The target is a hemerythrin domain-containing protein from a Gammaproteobacteria bacterium.

Target sequence: MTTVSTAMTADHRRCDEIFSRAEELVSSGNWPDGEERFLAFRDAMLTHFSMEEDRLFPAFEQHMGHTMGPTQVMRMEHIQMRQLFSDMEQAVEARDDAQYLGLSETLMMIMQQHNMKEERMLYPMMDQTLGKAGGEIAQLITRQE

Starting minibinder sequence: MSKKEKFKLMLKAFLKLSKVAEKATKKIRKFRKKNKDNSKSKKLRKILKKMIEKHLERFEKKVEEFEKEL

Predicted complex (target, then binder):
Amino acid sequence: MTTVSTAMTADHRRCDEIFSRAEELVSSGNWPDGEERFLAFRDAMLTHFSMEEDRLFPAFEQHMGHTMGPTQVMRMEHIQMRQLFSDMEQAVEARDDAQYLGLSETLMMIMQQHNMKEERMLYPMMDQTLGKAGGEIAQLITRQE
Amino acid sequence: MSKKEKFKLMLKAFLKLSKVAEKATKKIRKFRKKNKDNSKSKKLRKILKKMIEKHLERFEKKVEEFEKEL
């Protein structure tokens, strides 16, 4: 259990659970706990993105000899999701449940296809190209739990 | 299939799926602005998931075909 696929997919599920919990709390009007859970979700996602952007994507790009490929698409989607996190933070600060839940739906659509592309295509290819080194890098994300 | 060929196929799939998701998110925002009802957005998310899975299956089958020839 030391592959890019296993470690990073498990982290996706962990982030999904935090996000789902935050949505439940906001939907029930529990803003103090909802805010705490959303910020925990944001921080978990930012850590996940940083691991990919700083370690996994560069290692993969170096092996493939290309930087303008699937990982660049992922980086662009990370920028998009970071903007959504910022917008959702503002909705939480305003206690605007309609705005938060609407942004949450948009985020779910983006995350769904983003995560499936990684889990079904990119991570398996990283397993093949990076081997043990990729797993060692990705294992760092599980130690932060 | 070579690593370079898989890379190119993956890029094509990523770009197509990203465009599908972009269209879906615009449609959701349009529904919310008009109706403030989330029931149609849930249905659209399920449709998007099926489309994504179908594209992923096609990619996986193409990889299997090329690997069989090796």

All structures and binding outcomes here were predicted by computation, and none was measured.

We begin with a variant that changed the binder from M to I at position 10, L to S at position 17 and S to K at position 41. On the target, M10 had rested against P70, M121, L122 and M125, L17 had touched K117, and S41 had hydrogen-bonded to E105. This interface was predicted to bind worse than the starting design, which remained our baseline. I10 no longer reached L122 and K41 found no steady partner, although S17 gained a hydrogen bond to the target's Q113. Either loss might have mattered.

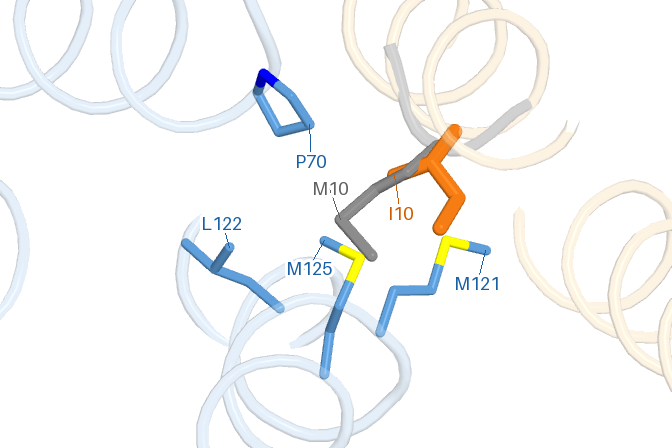
M to I at position 10 beside target P70, M121, L122 and M125, with the old side chain gray, the new one orange and target residues blue. Each close-up shows one of several predicted models, with close polar atoms joined by dashes; a bond that most other predictions lack is treated as absent in the text.

Next came three changes in the binder's first helix: K to F at position 3, K to Y at position 6 and M to Y at position 10. K3 had touched the target's T129, K6 had met M125 and hydrogen-bonded to Q128, and M10 sat as before. Versus the baseline, this was probably the weaker binder. F3 moved to M64, Y6 only grazed M125, and Y10 traded P70 for hydrogen bonds to the target backbone. Aromatic rings may have crowded this end, but no single change could be blamed.

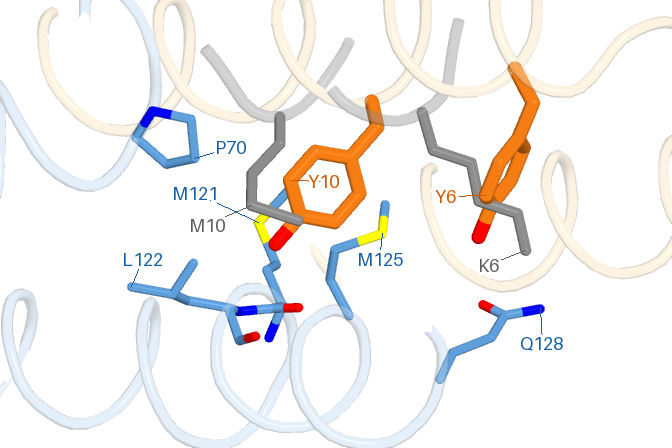
M to Y at position 10 and K to Y at position 6, with target P70, M121, L122, M125 and Q128.

Then consider F to D at position 14. This binder ring had nestled among the target's P70, V73, M74, K117, M121 and L122. The predicted effect on binding was highly unfavorable. The binder could no longer be placed reliably, presumably because a short, charged side chain neither filled that largely hydrophobic pocket nor tolerated burial in it.

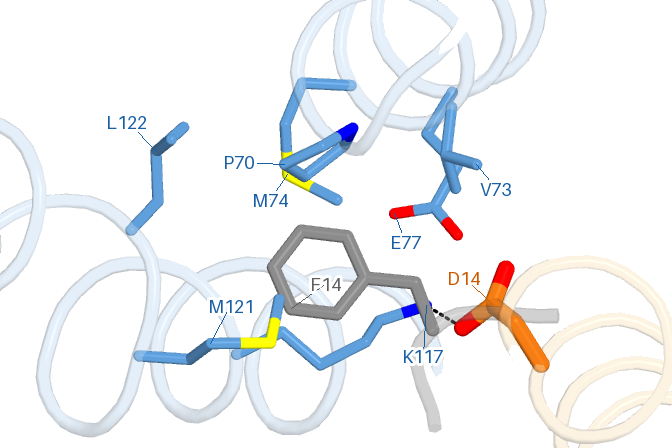
F to D at position 14, with target P70, V73, M74, K117, M121 and L122.

Farther along the helix, we had R to K at position 32. The arginine had touched the target's G102 and formed a salt bridge with E105. This change greatly increased the binder's predicted affinity, and the variant became the baseline. K32 hydrogen-bonded to Q99 instead, while the binder's I52, L56 and F66 gained contacts with M109, Q113 and M121, respectively. Perhaps the helices settled more comfortably, though the contacts did not clearly explain so large a gain.

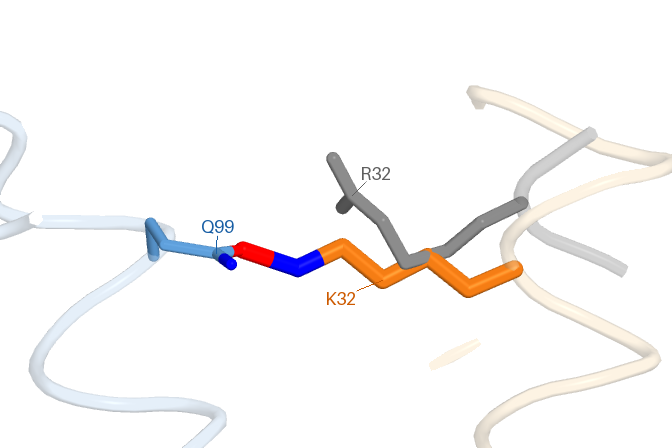
R to K at position 32 near target Q99, with the old binder laid onto the new pose.

The following change was E to L at position 22, where the binder's glutamate had no steady target partner. In silico, affinity was on par with the baseline, which stayed in place. L22 merely brushed the target's Q80, probably burying too little surface to matter.

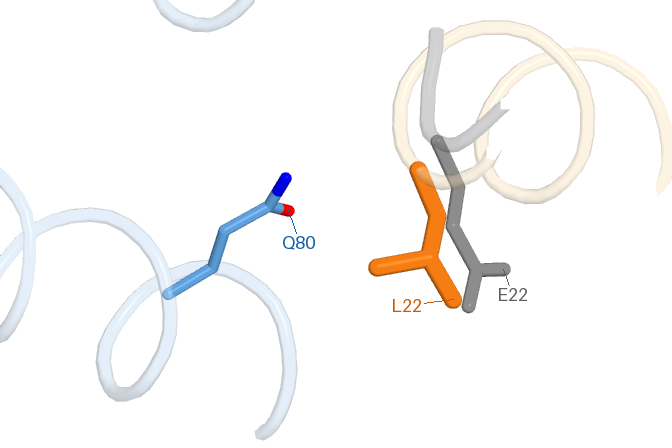
E to L at position 22, with target Q80.

Another variant combined K to Q at position 6, I to N at position 52 and E to Q at position 67. These binder residues had touched the target's M125, M109 and R120, respectively, the last through a salt bridge. The modelled interface bound far worse. Q6 made only glancing contacts, N52 hydrogen-bonded to Q113, and Q67 hydrogen-bonded to the backbone of R120. The new bonds may have been poor compensation for a lost charge pair and a lost hydrophobic side chain.

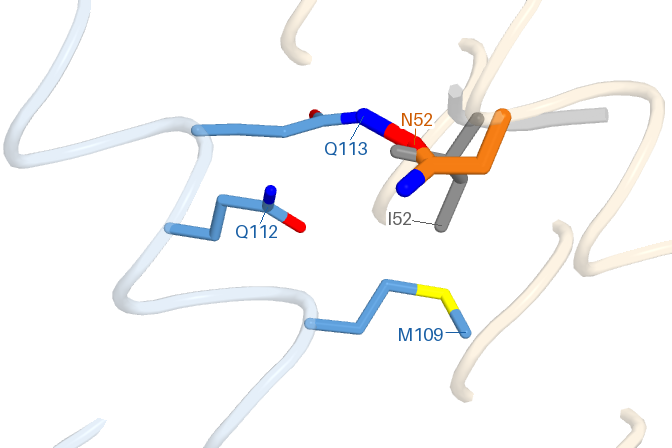
I to N at position 52, with target M109, Q112 and Q113.

Now take K to E at position 6 alone, where the lysine had lain along the target's M125. Against the baseline, this was expected to be a much weaker binder. E6 scarcely reached M125, and the binder's L56 lost its contacts with Q112 and Q113. Every replacement here had loosened the M125 contact and removed a positive charge, so lysine's reach or charge may have been useful.

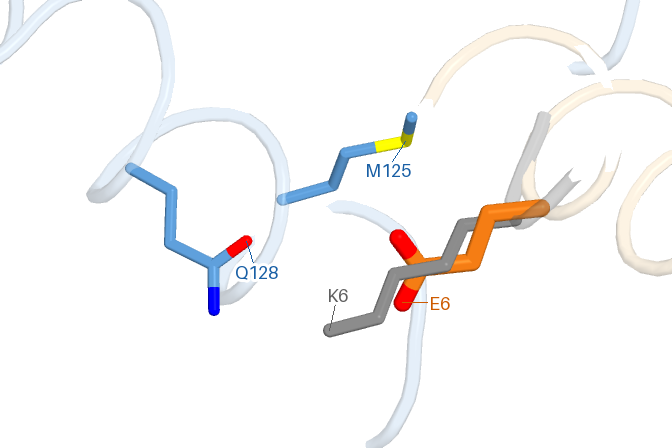
K to E at position 6, with target M125 and Q128.

With L to F at position 11, we turn to a binder residue that had covered the target's G69 and P70. The computed effect on binding was neutral, and the change was not kept. F11 reached M68 and V73 as well, while the binder's A13 lost M121. The site apparently had room for a ring without rewarding it.

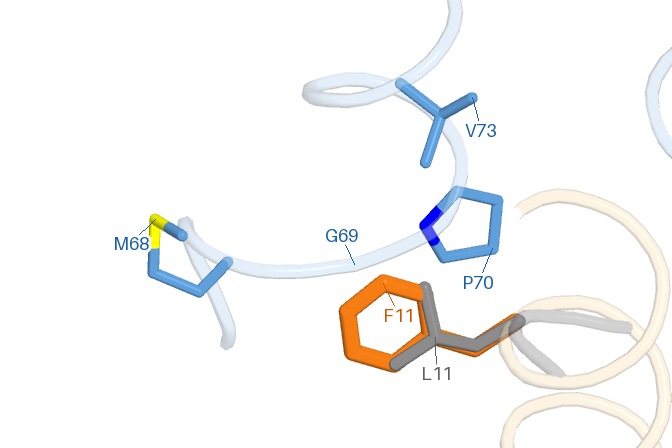
L to F at position 11, with target M68, G69, P70 and V73.

The next variant carried L to W at position 11, E to T at position 22 and K to R at position 62. L11 had covered that same target patch, E22 had been free, and K62 had skimmed M121. Together, these changes did not appreciably alter predicted affinity, so the baseline stood. W11 added M68, T22 hydrogen-bonded to Q80, and R62 stayed peripheral. The binder's K32 lost Q99, so gains and losses may have cancelled.

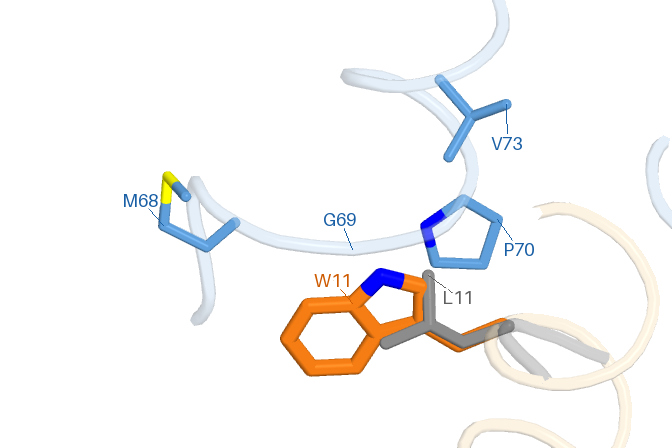
L to W at position 11, with target M68, G69, P70 and V73.

Then came F to W at position 7, whose ring had contacted the target's F60, M64, H66, G69 and P70. In silico, affinity declined steeply relative to the baseline. W7 gained M68 but lost F60 and H66, and the binder's K3, T25 and K32 also lost contacts. The larger ring probably fitted poorly and disturbed the seating of the helix.

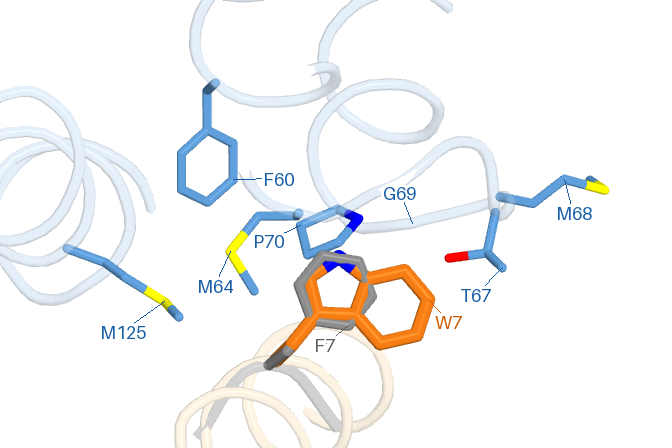
F to W at position 7, with target F60, M64, M68, G69 and P70.

We move on to E to L at position 22, T to V at position 25 and E to L at position 60. E22 had lacked a partner, T25 had touched the target's T106 and I110, and E60 had touched M116 and formed a salt bridge with R120. This interface was predicted to bind better, and all three changes entered the baseline. L22 now lay against M76, E77 and Q80, V25 kept the threonine's partners, and L60 retained M116 without the salt bridge. Meanwhile the binder's F7 shifted toward M121 and M125, and K6 left M125. More hydrophobic burial plausibly helped. Since L22 alone had been neutral, the gain seemed to need one or both of its companions.

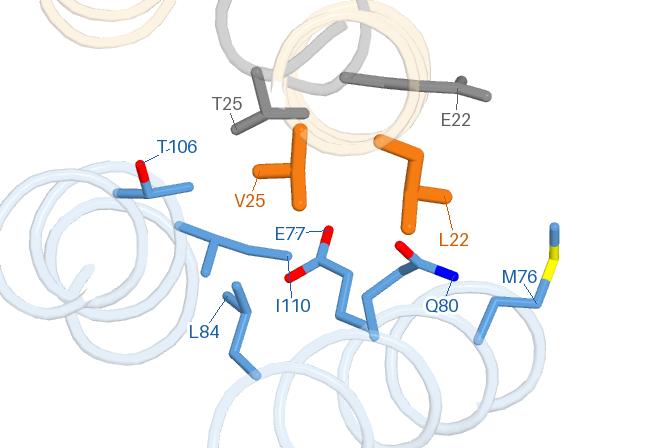
T to V at position 25 and E to L at position 22, with target M76, E77, Q80, T106 and I110.

On that baseline came F to M at position 7, F to V at position 14 and L to N at position 56. F7 had touched the target's M121 and M125, F14 had filled its pocket, and L56 had met Q113 and M116. By prediction, this was by far the weaker binder. No dependable binding arrangement emerged. Shrinking residue 14 was a likely contributor, given the aspartate result, but the other changes could have shared responsibility.

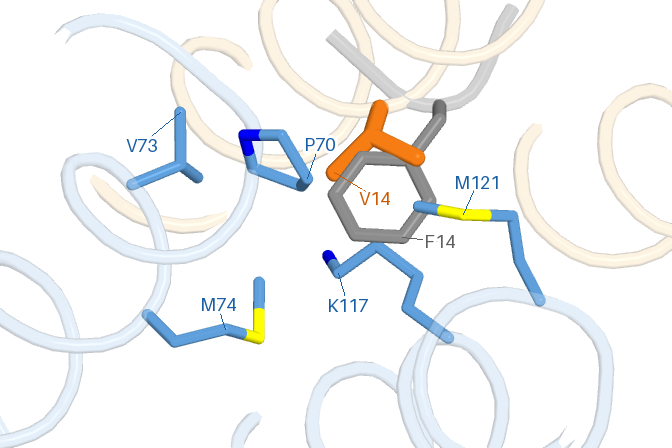
F to V at position 14, with target P70, V73, M74, K117 and M121.

Next door, L to F at position 15 replaced a binder residue lying over the target's G69, P70 and V73. Its predicted effect was neutral for binding, and leucine stayed. F15 had the same partners, suggesting that leucine already covered the useful surface.

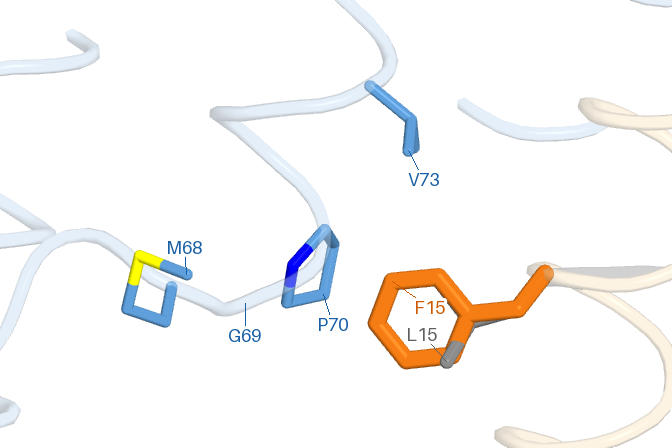
L to F at position 15, with target G69, P70 and V73.

In the binder's second helix, R to D at position 45 replaced a residue that had touched the target's G102 and formed a salt bridge with E105. The change left computed affinity about the same and was not adopted. D45 placed like charges close together, but it touched M109, and the binder's K32 gained hydrogen bonds to G102 and T106. Those may have offset the repulsion.

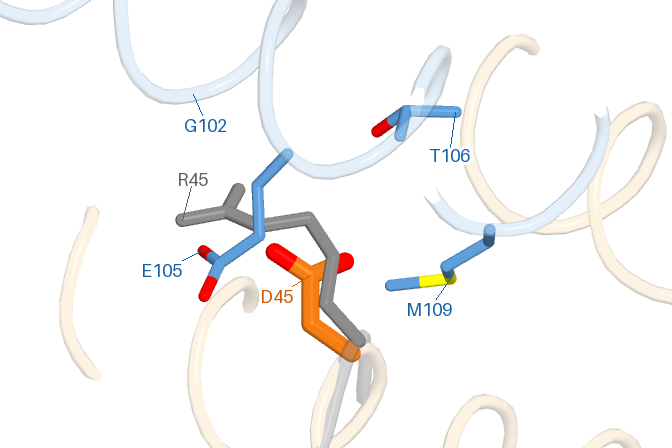
R to D at position 45, with target G102, E105, T106 and M109.

Another combination was K to A at position 42, L to E at position 48 and F to Y at position 66. Only L48 had reached the target, lightly, at M109. In silico, affinity fell below the baseline's. A42 remained free, E48 approached the negative E105, and Y66 met M121. The binder shifted, with F7 leaving M121 and M125. Repulsion might have contributed, though position 45 had tolerated it and these changes were not separated.

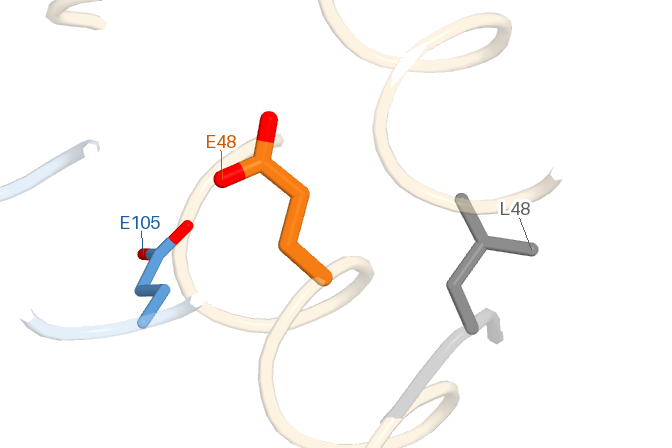
L to E at position 48 near target E105, with the old binder laid onto the new pose.

Now look at R to L at position 29. The binder's arginine had hydrogen-bonded to the target's Q83, touched L84 and formed a salt bridge with D87. The modelled interface bound no differently, so arginine was retained. L29 kept only L84. The polar contacts may have added little because water competed for the same groups.

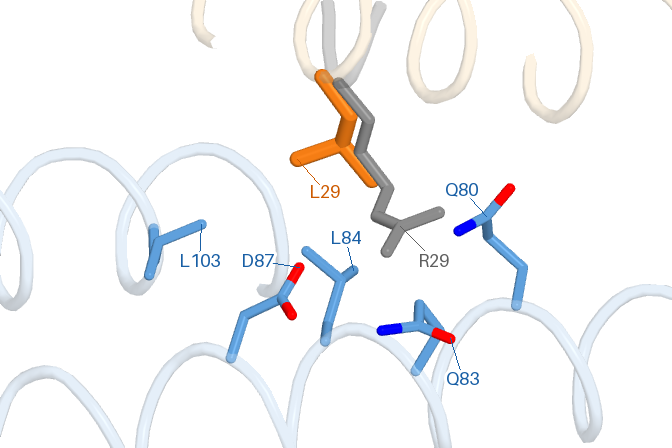
R to L at position 29, with target Q83, L84 and D87.

Then we had I to V at position 52, which had sat against the target's M109 and Q113. This was probably as good a binder as the baseline, which again stood. V52 held both partners, so a slightly smaller hydrophobic side chain apparently sufficed.

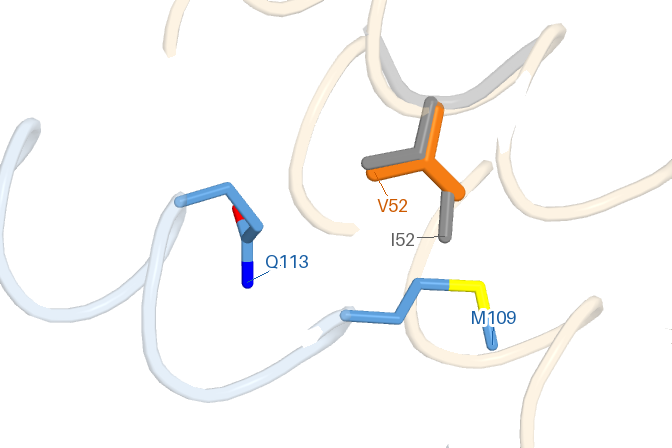
I to V at position 52, with target M109 and Q113.

With E to D at position 64, the outgoing binder residue had only brushed the target's R120. The predicted effect on binding was neutral, and the change was dropped. D64 formed a salt bridge with R120, perhaps a redundant one, since the binder's E67 already paired with that arginine in the baseline.

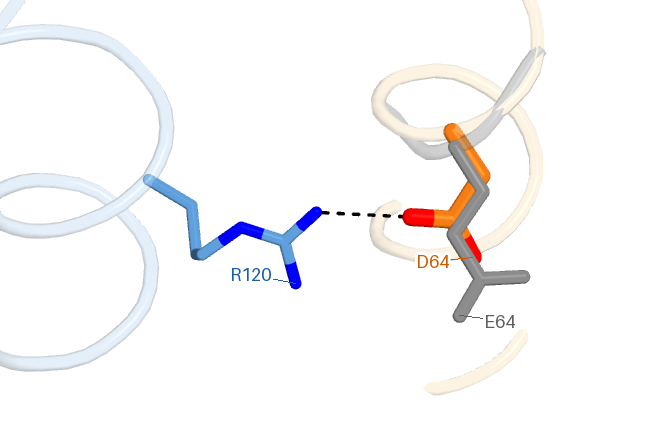
E to D at position 64, with target R120.

Next was K to R at position 26, where the lysine had leaned on the target's Q80. This change did not noticeably alter the binder's expected affinity, and lysine remained. R26 just grazed M76 and Q80, consistent with an edge position that contributed little.

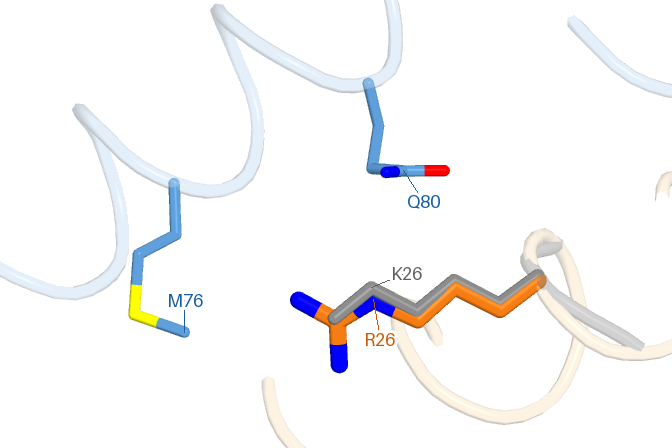
K to R at position 26, with target M76 and Q80.

The best design overall therefore carried R to K at position 32, E to L at position 22, T to V at position 25 and E to L at position 60. It was predicted to bind far better than the start, with a confidently modelled interface.

Final sequence: MSKKEKFKLMLKAFLKLSKVALKAVKKIRKFKKKNKDNSKSKKLRKILKKMIEKHLERFLKKVEEFEKEL

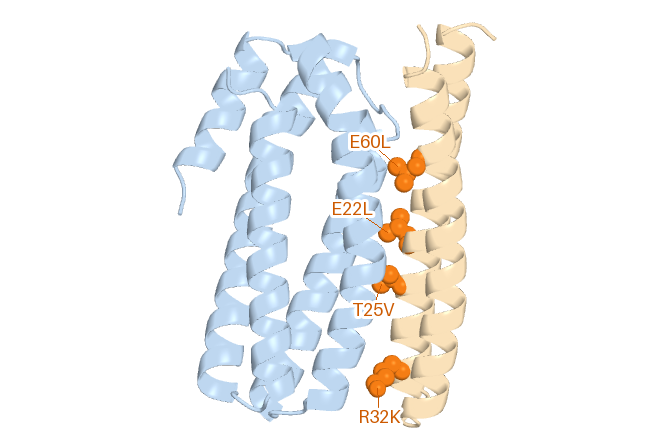
The final complex, with the target pale blue, the binder pale orange and the side chains that differ from the start as orange spheres.

So what did this target want? The predictions favored a large hydrophobic side chain at binder position 14, with phenylalanine filling the pocket around the target's P70, V73, M74 and M121. Nearby, they favored keeping F7, M10 and K6, while binder positions 11 and 15 accepted leucine or phenylalanine. Along the rest of the interface, they favored L22, V25 and L60 as a set, and lysine over arginine at position 32, for reasons that stayed unclear. Binder positions 52 and 56 supplied aliphatic side chains against the target's M109, Q113 and M116, with valine sufficient at 52.

The predictions argued against aspartate at binder position 14, tryptophan at 7 and glutamate at 6 and, less certainly, against polar replacements at 17, 48, 52 and 56, which were tried only in combinations. Salt bridges to the target's D87, E105 and R120 could often be lost or added without a predicted penalty or reward. What the predictions favored most consistently was well-fitted hydrophobic contact around the binder's F14.